Scientist: My antibody Fv covers a patch of strands and proline-rich loops on a GrlR family regulatory protein from Achromobacter.

The target is: MLNGLWHLVFQVPGDHGGGAVVIDGGKALGGDAACTYIGKITEQDGEVSGELAIRYVNRAFPPLIPQLPNYTVVVIGRLDGKSLKLVGTLPGVPGAPEISITGTKHTDL

The starting binder is: VH: QVQLQQSGAELVKPGASVKLSCKASGYTFARHSMNWVRQRPEQGLEWIGWIFPYNRNTQYNEKFKGKATLTTDTSSSTAYMQLSRLTSEDSAVYFCARLPSYRGSGYWGQGTLVTVSA VL: DIVMTQSPATLSVTPGDRVSLSCRASQSIIMYVHWYQQKSHESPRLLIKYAKTLQSGIPSRFSGSGSGSDFTLSINSVEPEDVGVYYCQNAGRTNLTFGAGTKLELK

The predicted pose of the binder on its target:
């Protein structure tokens, strides 16, 4: 079940980050020390898709992609029990790295 | 100081498997992906894949799926690559490497020679 | 896959020459390119990360430039110890492909 509080690990070539997101009825809200995430993530038959607006809001902390202050990430992947495995792409920034995303559900809603 | 110490040279027969190791020191092993790169004789560099030891997530060059399997042992700070069903085309030097990040440098092991000989 | 095309394949130089090594990506990678030097029988050594950032311990005669799809490694006065093969690497997109290399040799 996709609804819940998720702990996320993000990876780009050479680097990684982490964050948390609440997903409830397709709505996704979350963040990390540097950025907020707002958008939609839905699931059908274990297939996950969505998009998130990422905003760099806390300049005291470096973001995962320091060259890109604000962007939209489109995600696709799979839900398996309490695990997510997704790939994020940045359609508004040609040439930007792909983001590998793994998630573990911390709590149901 | 960061060091990546790779296992010694391997001489194997076609059809065999080999498991190469890369022991990391001088940094927190779980916090950085480990990459593997092949260099065949007199040829360039080919990226094989990476593994992130924290959660064991992997990414492979499609060319090497089914050929290479990446694993780690976090307690010994060691990354492994198993190469299966070896042919003469797999004879090469294999490197482990921590690729550079925005905030950090890159580091390479000394390489492991694998020779596949009938 | 992003193809990284390096030119020339071989560059013969005299010590003191200023040289430029070209690397072109088949698609824009912004600045997500690294440059390595590999001397005979050694592991690659990182020279420049993210197109332009010179690494600690690398002589200041090395520099990197470019963005988008066209990148250049420059050596402003070649030394004999600079002999080797120079590789660029796509650092942003899966598969993290390398160019075929430029061999730098002395006349």
């Amino acid at each position: 079940m996709l609804n819940g509080l998720w702990h996320l690990v993000f990876q780009v070539p050479g680097d990684h980050g982490g964050g948390a997101v609440v997903i409830d009825g397709g709505k996704a809200l979350g963040g990390d020390a540097a950025c907020t995430y707002i958008g939609k993530i839905t699931e059908q038959d274990g297939e996950v898709s969505g998009e998130l607006a990422i905003r760099y809001v806390n300049r005291a902390f470096p973001p995962l992609i320091p060259q890109l202050p604000n962007y939209t990430v489109v995600v696709i992947g799979r839900l398996d029990g309490k695990s997510l495995k997704l790939v994020g792409t940045l359609p508004g920034v040609p040439g930007a790295p792909e983001i590998s995303i793994t998630g573990t559900k911390h709590t149901d809603l | 100081q960061v060091q990546l110490q790779q296992s010694g040279a391997e001489l194997v027969k076609p059809g065999a498997s080999v498991k190469l190791s890369c022991k990391a020191s001088g940094y927190t092993f779980a916090r950085h992906s480990m990459n593997w790169v092949r260099q065949r004789p007199e040829q360039g560099l080919e990226w094989i894949g990476w593994i992130f030891p924290y959660n064991r997530n992997t990414q492979y060059n499609e060319k090497f799926k089914g050929k290479a399997t990446l694993t780690t042992d976090t307690s010994s700070s060691t990354a492994y690559m198993q190469l299966s069903r070896l042919t003469s085309e797999d004879s090469a030097v294999y490197f482990c490497a921590r690729l550079p990040s925005y905030r950090g440098s890159g580091y390479w092991g000394q390489g492991t020679l694998v020779t596949v000989s009938a | 896959d992003i193809v990284m095309t390096q030119s020339p394949a071989t560059l013969s130089v005299t010590p003191g020459d200023r040289v430029s090594l070209s690397c072109r990506a088949s698609q824009s990678i912004i600045m997500y390119v690294h440059w390595y030097q590999q001397k005979s029988h050694e592991s690659p050594r990182l020279l420049i990360k993210y197109a332009k950032t010179l690494q600690s311990g690398i002589p200041s005669r090395f520099s990197g430039s470019g963005s988008g799809s066209d990148f250049t490694l420059s050596i402003n006065s070649v030394e004999p110890e600079d002999v080797g093969v120079y590789y660029c690497q796509n650092a942003g997109r899966t598969n993290l492909t390398f160019g075929a290399g430029t061999k730098l040799e002395l006349k």

Colleague: All structures and binding effects here come from computation, not measurement. Numbering is sequential along each chain.

Scientist: How does binding shift with heavy-chain tyrosine 54 to lysine and proline 100 to glutamine, plus light-chain glycine 92 to phenylalanine?

Colleague: Predicted binding shifts sharply downward, with no reliable pose. Heavy-chain Tyr54 in CDR-H2 originally rests on target Val9, while heavy-chain Pro100 and light-chain Gly92 graze target Pro13. A ring replacing glycine may crowd the interface.

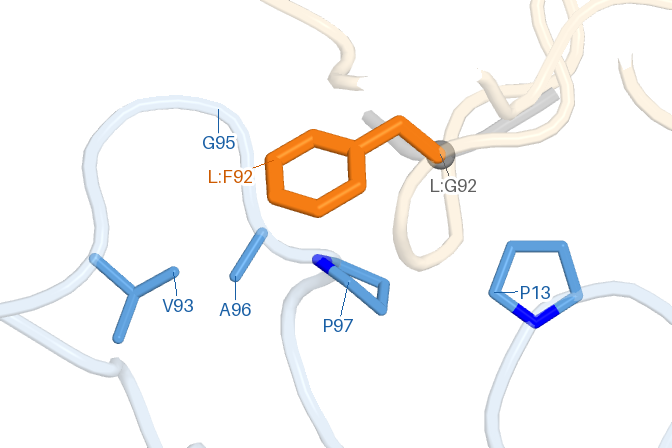
Light-chain glycine 92 to phenylalanine, overlaid on the earlier pose near Pro13 and Pro97, with the old side chain gray, the new orange and target residues blue. These views use one predicted model apiece and draw its polar contacts as dashes; only those that persist from model to model count as bonds in the text.

Scientist: Describe the effect of heavy-chain tyrosine 54 to leucine, leucine 99 to phenylalanine and tyrosine 102 to leucine.

Colleague: Predicted affinity falls steeply, again without a dependable pose. The tyrosines that cover target Val9, Pro66 and Gln67 are gone, and CDR-H3 gains bulk beside target Gly14. Any of these could be responsible.

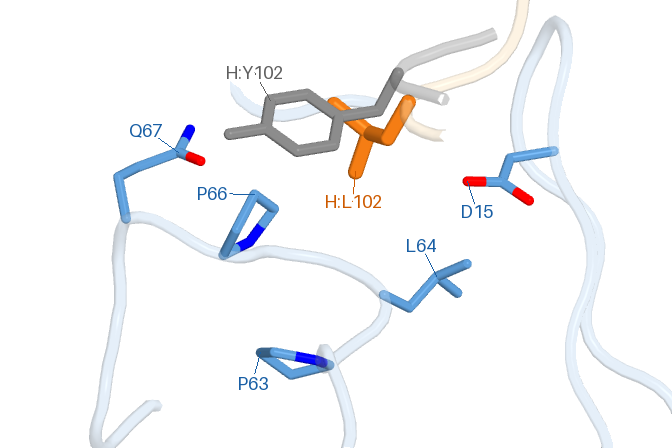
Heavy-chain tyrosine 102 to leucine, near target Asp15, Pro66 and Gln67.

Scientist: Do heavy-chain leucine 99 to arginine and serine 101 to leucine, with light-chain tyrosine 32 to phenylalanine, reduce binding?

Colleague: Yes, greatly, in the prediction, and no trustworthy pose emerges. Phenylalanine lacks the hydroxyl for hydrogen bonding to target Gln67, and the larger CDR-H3 side chains may fit poorly beside target Gly14 and Asp15.

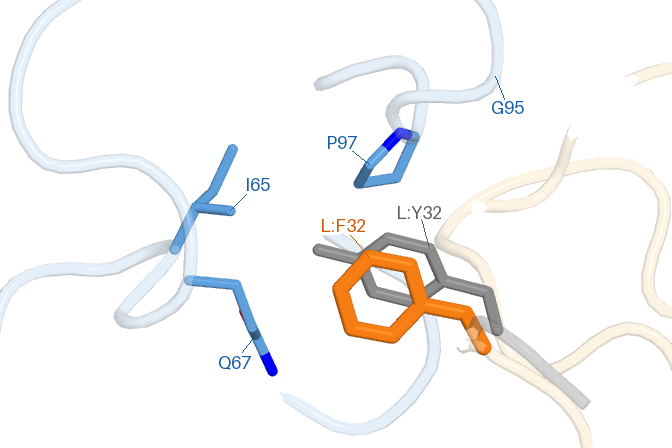
Light-chain tyrosine 32 to phenylalanine, overlaid on the earlier pose near target Gln67 and Pro97.

Scientist: Do heavy-chain serine 33 to aspartate and tyrosine 102 to arginine weaken or strengthen binding?

Colleague: They strengthen predicted binding, making this the working design. Heavy-chain Arg102 trades packing on target Pro66 and Gln67 for a salt bridge with Asp15, packing on Leu64 and hydrogen bonds to the His16 and Pro63 backbones. In CDR-H1, where serine only brushes target Gln11, aspartate bonds to the Gly14 backbone. These polar gains apparently outweigh light-chain Tyr32 losing target Gln67.

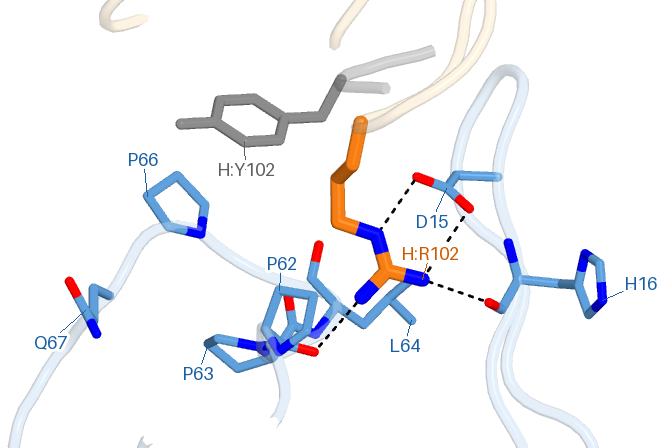
Heavy-chain tyrosine 102 to arginine, near target Asp15, His16, Pro63 and Leu64.

Scientist: Could light-chain isoleucine 30 to phenylalanine, tyrosine 32 to methionine and alanine 91 to tyrosine boost binding?

Colleague: No, predicted binding stays about level, so the working design stands. In CDR-L1, Phe30 reaches target Ile65, Leu68 and Val93, beyond isoleucine's Gly95 and Ala96, while Met32 keeps target Pro97. Light-chain Tyr91 settles on target Pro13 and Gly14. Lost CDR-H2 packing may offset the gains.

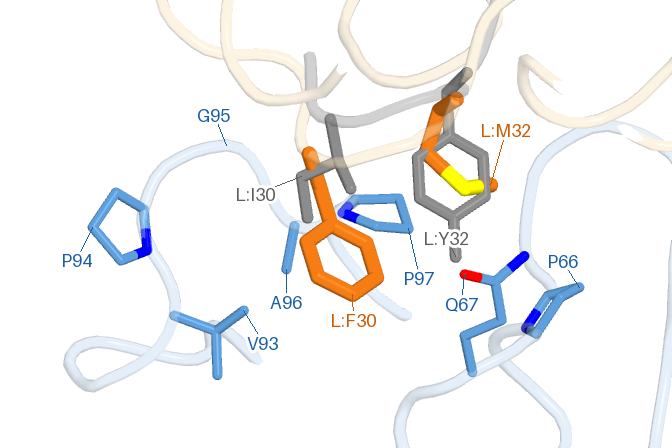
Light-chain isoleucine 30 to phenylalanine and tyrosine 32 to methionine, near target Val93, Gly95 and Pro97.

Scientist: How does binding shift with light-chain isoleucine 30 to tyrosine, arginine 93 to tyrosine and threonine 94 to proline?

Colleague: It shifts downward in the model. Light-chain Tyr30 bonds to the target's Pro66 backbone, but Tyr93 in CDR-L3 exchanges arginine's hydrogen bond to target Ala96 for packing on Pro13, Pro97 and Glu98. Light-chain position 94 makes no lasting contact either way, and CDR-H2 loses contacts.

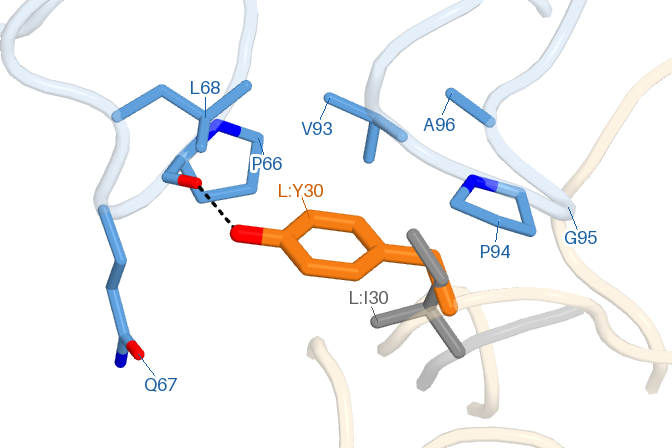
Light-chain isoleucine 30 to tyrosine, near target Pro66 and Val93.

Scientist: What follows from heavy-chain tryptophan 50 to glutamine, with light-chain isoleucine 29 to leucine and leucine 96 to methionine?

Colleague: Predicted affinity falls. Glutamine scarcely replaces the ring's packing on target Gln11 and Ser100, and neighbouring CDR-H2 asparagines lose hydrogen bonds. The light-chain mutations preserve their contacts, so I suspect the missing tryptophan.

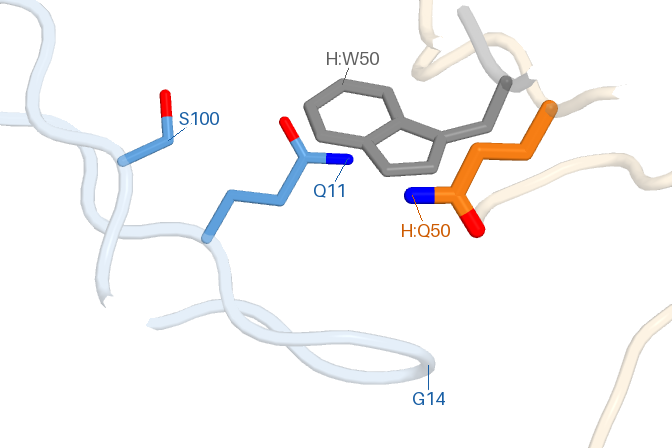
Heavy-chain tryptophan 50 to glutamine, near target Gln11 and Ser100.

Scientist: Do light-chain isoleucine 30 to tyrosine, glycine 92 to leucine and arginine 93 to phenylalanine reduce binding?

Colleague: Yes, predicted binding drops heavily, leaving no credible pose. All three positions originally border the target loop from Gly95 to Glu98. Crowding by leucine or losing arginine's hydrogen bond could contribute.

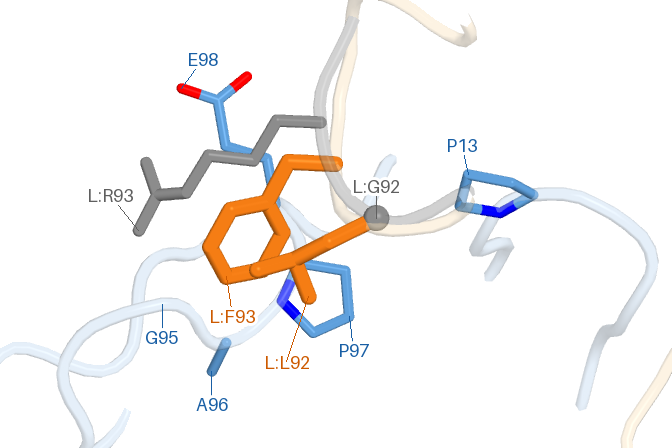
Light-chain arginine 93 to phenylalanine and glycine 92 to leucine, overlaid on the earlier pose near target Ala96 and Pro97.

Scientist: Do light-chain isoleucine 30 to phenylalanine, tyrosine 32 to methionine and glycine 92 to alanine weaken or strengthen binding?

Colleague: They strengthen modelled binding, and this becomes the working design. Light-chain Phe30 again reaches the hydrophobic target residues Ile65, Leu68 and Val93, Met32 keeps target Pro97, and Ala92 makes only glancing contact. Light-chain Ser28 gains a bond to the target's Pro94 backbone. The same CDR-L1 pair gives no gain alongside light-chain Tyr91, so the accompanying CDR-L3 mutation seems to matter.

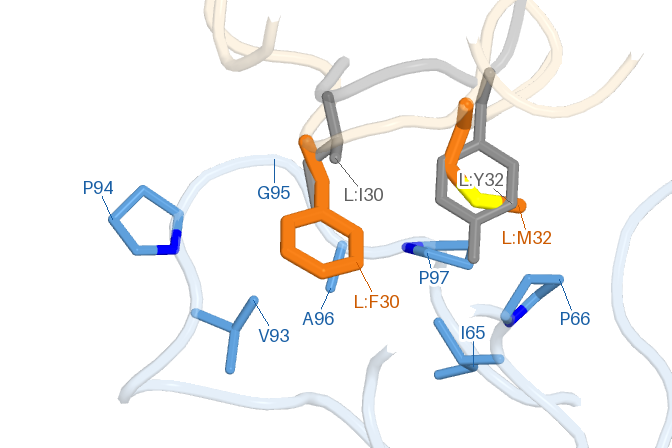
Light-chain isoleucine 30 to phenylalanine and tyrosine 32 to methionine, near target Ile65, Val93 and Pro97.

Scientist: Could heavy-chain serine 101 to phenylalanine and light-chain serine 28 to histidine boost binding?

Colleague: No, predicted binding is far weaker, with no convincing pose. Rings may be too large where the serines sit against target Asp15 and Pro94, respectively, and the bond to Pro94 may be sacrificed.

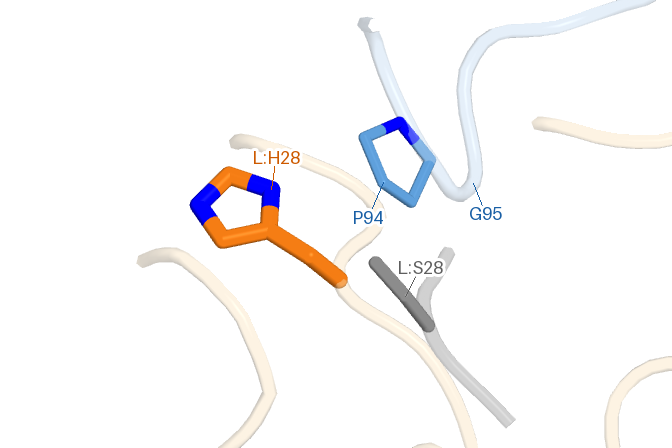
Light-chain serine 28 to histidine, near target Pro94 and Gly95.

Scientist: How does binding shift with heavy-chain phenylalanine 52 to tyrosine and light-chain tyrosine 50 to histidine?

Colleague: Predicted binding hardly shifts, and neither mutation is kept. The CDR-H2 ring still lies against target Gln11 and His16, and the CDR-L2 ring against Pro66. Both sites seem to tolerate a similar aromatic.

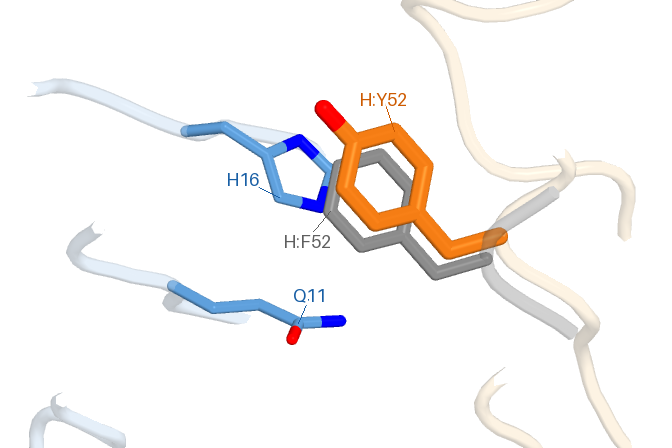
Heavy-chain phenylalanine 52 to tyrosine, near target Gln11 and His16.

Scientist: Describe the effect of heavy-chain serine 101 to threonine, with light-chain lysine 52 to threonine and alanine 91 to asparagine.

Colleague: Predicted affinity rises, and all three join the working design. Heavy-chain Thr101 stays against target Asp15. Light-chain Thr52 and Asn91 turn faint contacts into hydrogen bonds, to target Gln67 and the Pro13 backbone respectively, suggesting short polar groups suit these spots. Heavy-chain Asp33 switches its bonding from target Gln11 and Gly14 to His16.

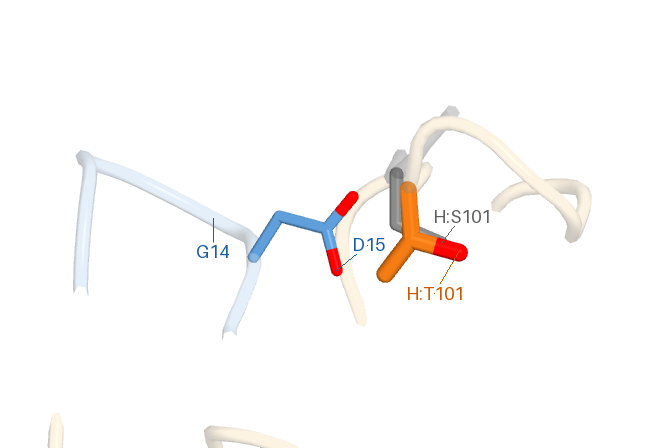
Heavy-chain serine 101 to threonine, near target Gly14 and Asp15.

Scientist: Do heavy-chain phenylalanine 52 to leucine and light-chain asparagine 91 to tyrosine reduce binding?

Colleague: Yes, predicted binding declines. Leucine only skims target His16, which the ring covers. Tyrosine lies against target Pro13 and Gly14 but forfeits asparagine's hydrogen bond, and heavy-chain Asp33 loses its bond to target His16.

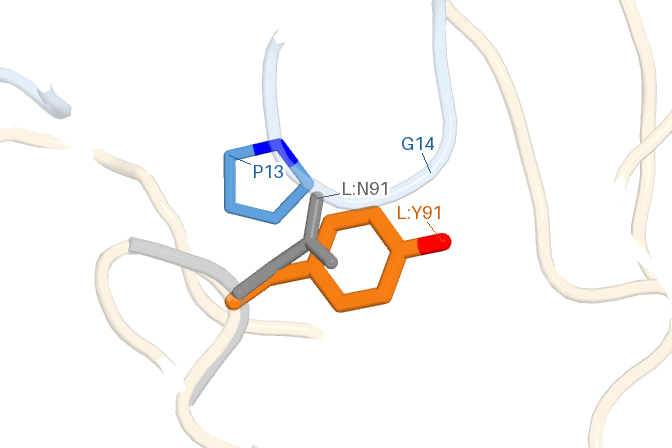
Light-chain asparagine 91 to tyrosine, near target Pro13 and Gly14.

Scientist: Do heavy-chain leucine 99 to serine and light-chain threonine 94 to phenylalanine weaken or strengthen binding?

Colleague: They strengthen computed binding, giving a new working design. Neither old residue holds a steady contact. Now heavy-chain Ser99 nestles against target Gly14, and light-chain Phe94 covers target Gln11, Val12 and Pro13. Both plausibly improve the fit.

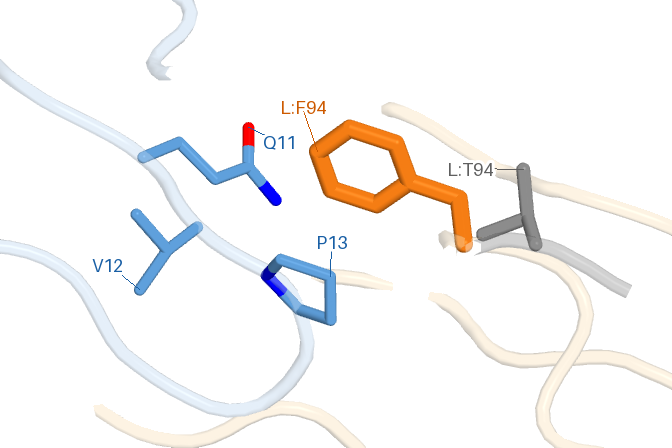
Light-chain threonine 94 to phenylalanine, near target Gln11, Val12 and Pro13.

Scientist: Could heavy-chain serine 99 to valine, with light-chain isoleucine 29 to serine and alanine 92 to methionine, boost binding?

Colleague: No, expected binding falls sharply. Valine loosens the contact with target Gly14, and light-chain Ser29 loses a faint one with Gly95. Light-chain Met92 adds packing on target Gly95 through Pro97, but light-chain Phe30 leaves target Ile65 and Leu68, and light-chain Ser28 loses its hydrogen bond. Methionine's bulk may displace CDR-L1.

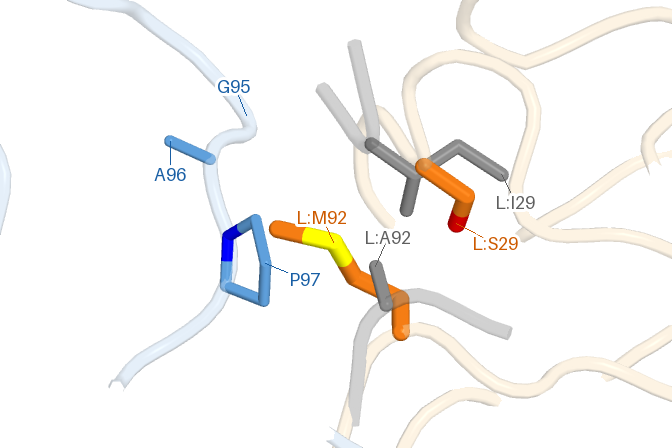
Light-chain alanine 92 to methionine and isoleucine 29 to serine, near target Gly95, Ala96 and Pro97.

Scientist: How does binding shift with heavy-chain arginine 102 to glutamate and arginine 103 to histidine, plus light-chain asparagine 91 to serine?

Colleague: Predicted binding shifts far downward. Heavy-chain Glu102 touches only target Pro66, losing the salt bridge and backbone bonds, probably because target Asp15 repels it. Heavy-chain His103 keeps target Pro62, while light-chain Ser91 loses the bond to target Pro13.

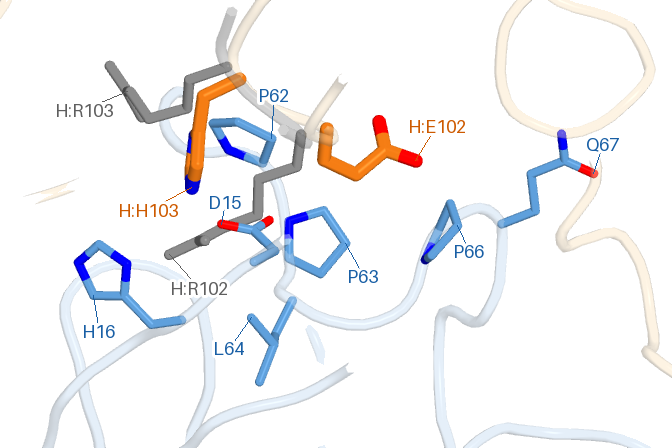
Heavy-chain arginine 102 to glutamate and arginine 103 to histidine, near target Asp15, Pro62 and Pro66.

Scientist: Which design is best overall?

Colleague: The working design that adds heavy-chain Ser99 and light-chain Phe94. It is predicted to bind far better than the start, with a confidently modelled interface.

Its sequence is: VH: QVQLQQSGAELVKPGASVKLSCKASGYTFARHDMNWVRQRPEQGLEWIGWIFPYNRNTQYNEKFKGKATLTTDTSSSTAYMQLSRLTSEDSAVYFCARSPTRRGSGYWGQGTLVTVSA VL: DIVMTQSPATLSVTPGDRVSLSCRASQSIFMMVHWYQQKSHESPRLLIKYATTLQSGIPSRFSGSGSGSDFTLSINSVEPEDVGVYYCQNNARFNLTFGAGTKLELK

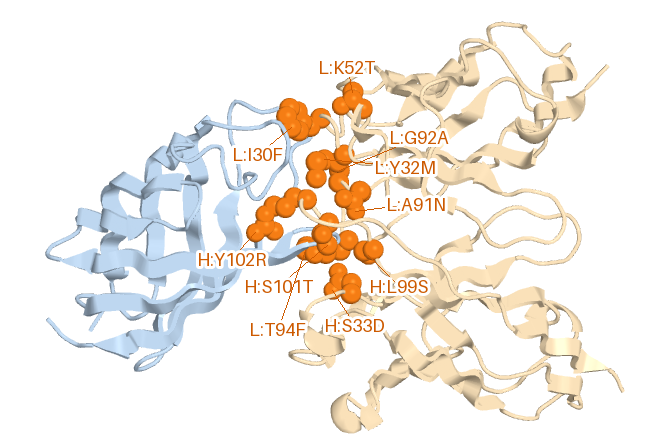
The final complex, with the target pale blue, the binder pale orange and side chains that differ from the start as orange spheres.

Scientist: What does this target want from a binder?

Colleague: The predictions favor heavy-chain Arg102 against target Asp15, small polar residues at heavy-chain 99 and 101, and an aromatic at heavy-chain 52 over target His16. On the light chain, they favor Phe30 on the hydrophobic patch around target Ile65, Phe94 over target Pro13, and hydrogen bonds from Ser28, Thr52 and Asn91.

They disfavor negative charge at heavy-chain 102, losing heavy-chain Trp50, and bulk at heavy-chain 99 and 101 or light-chain 92. Because the mutations come in groups, each preference is an inference.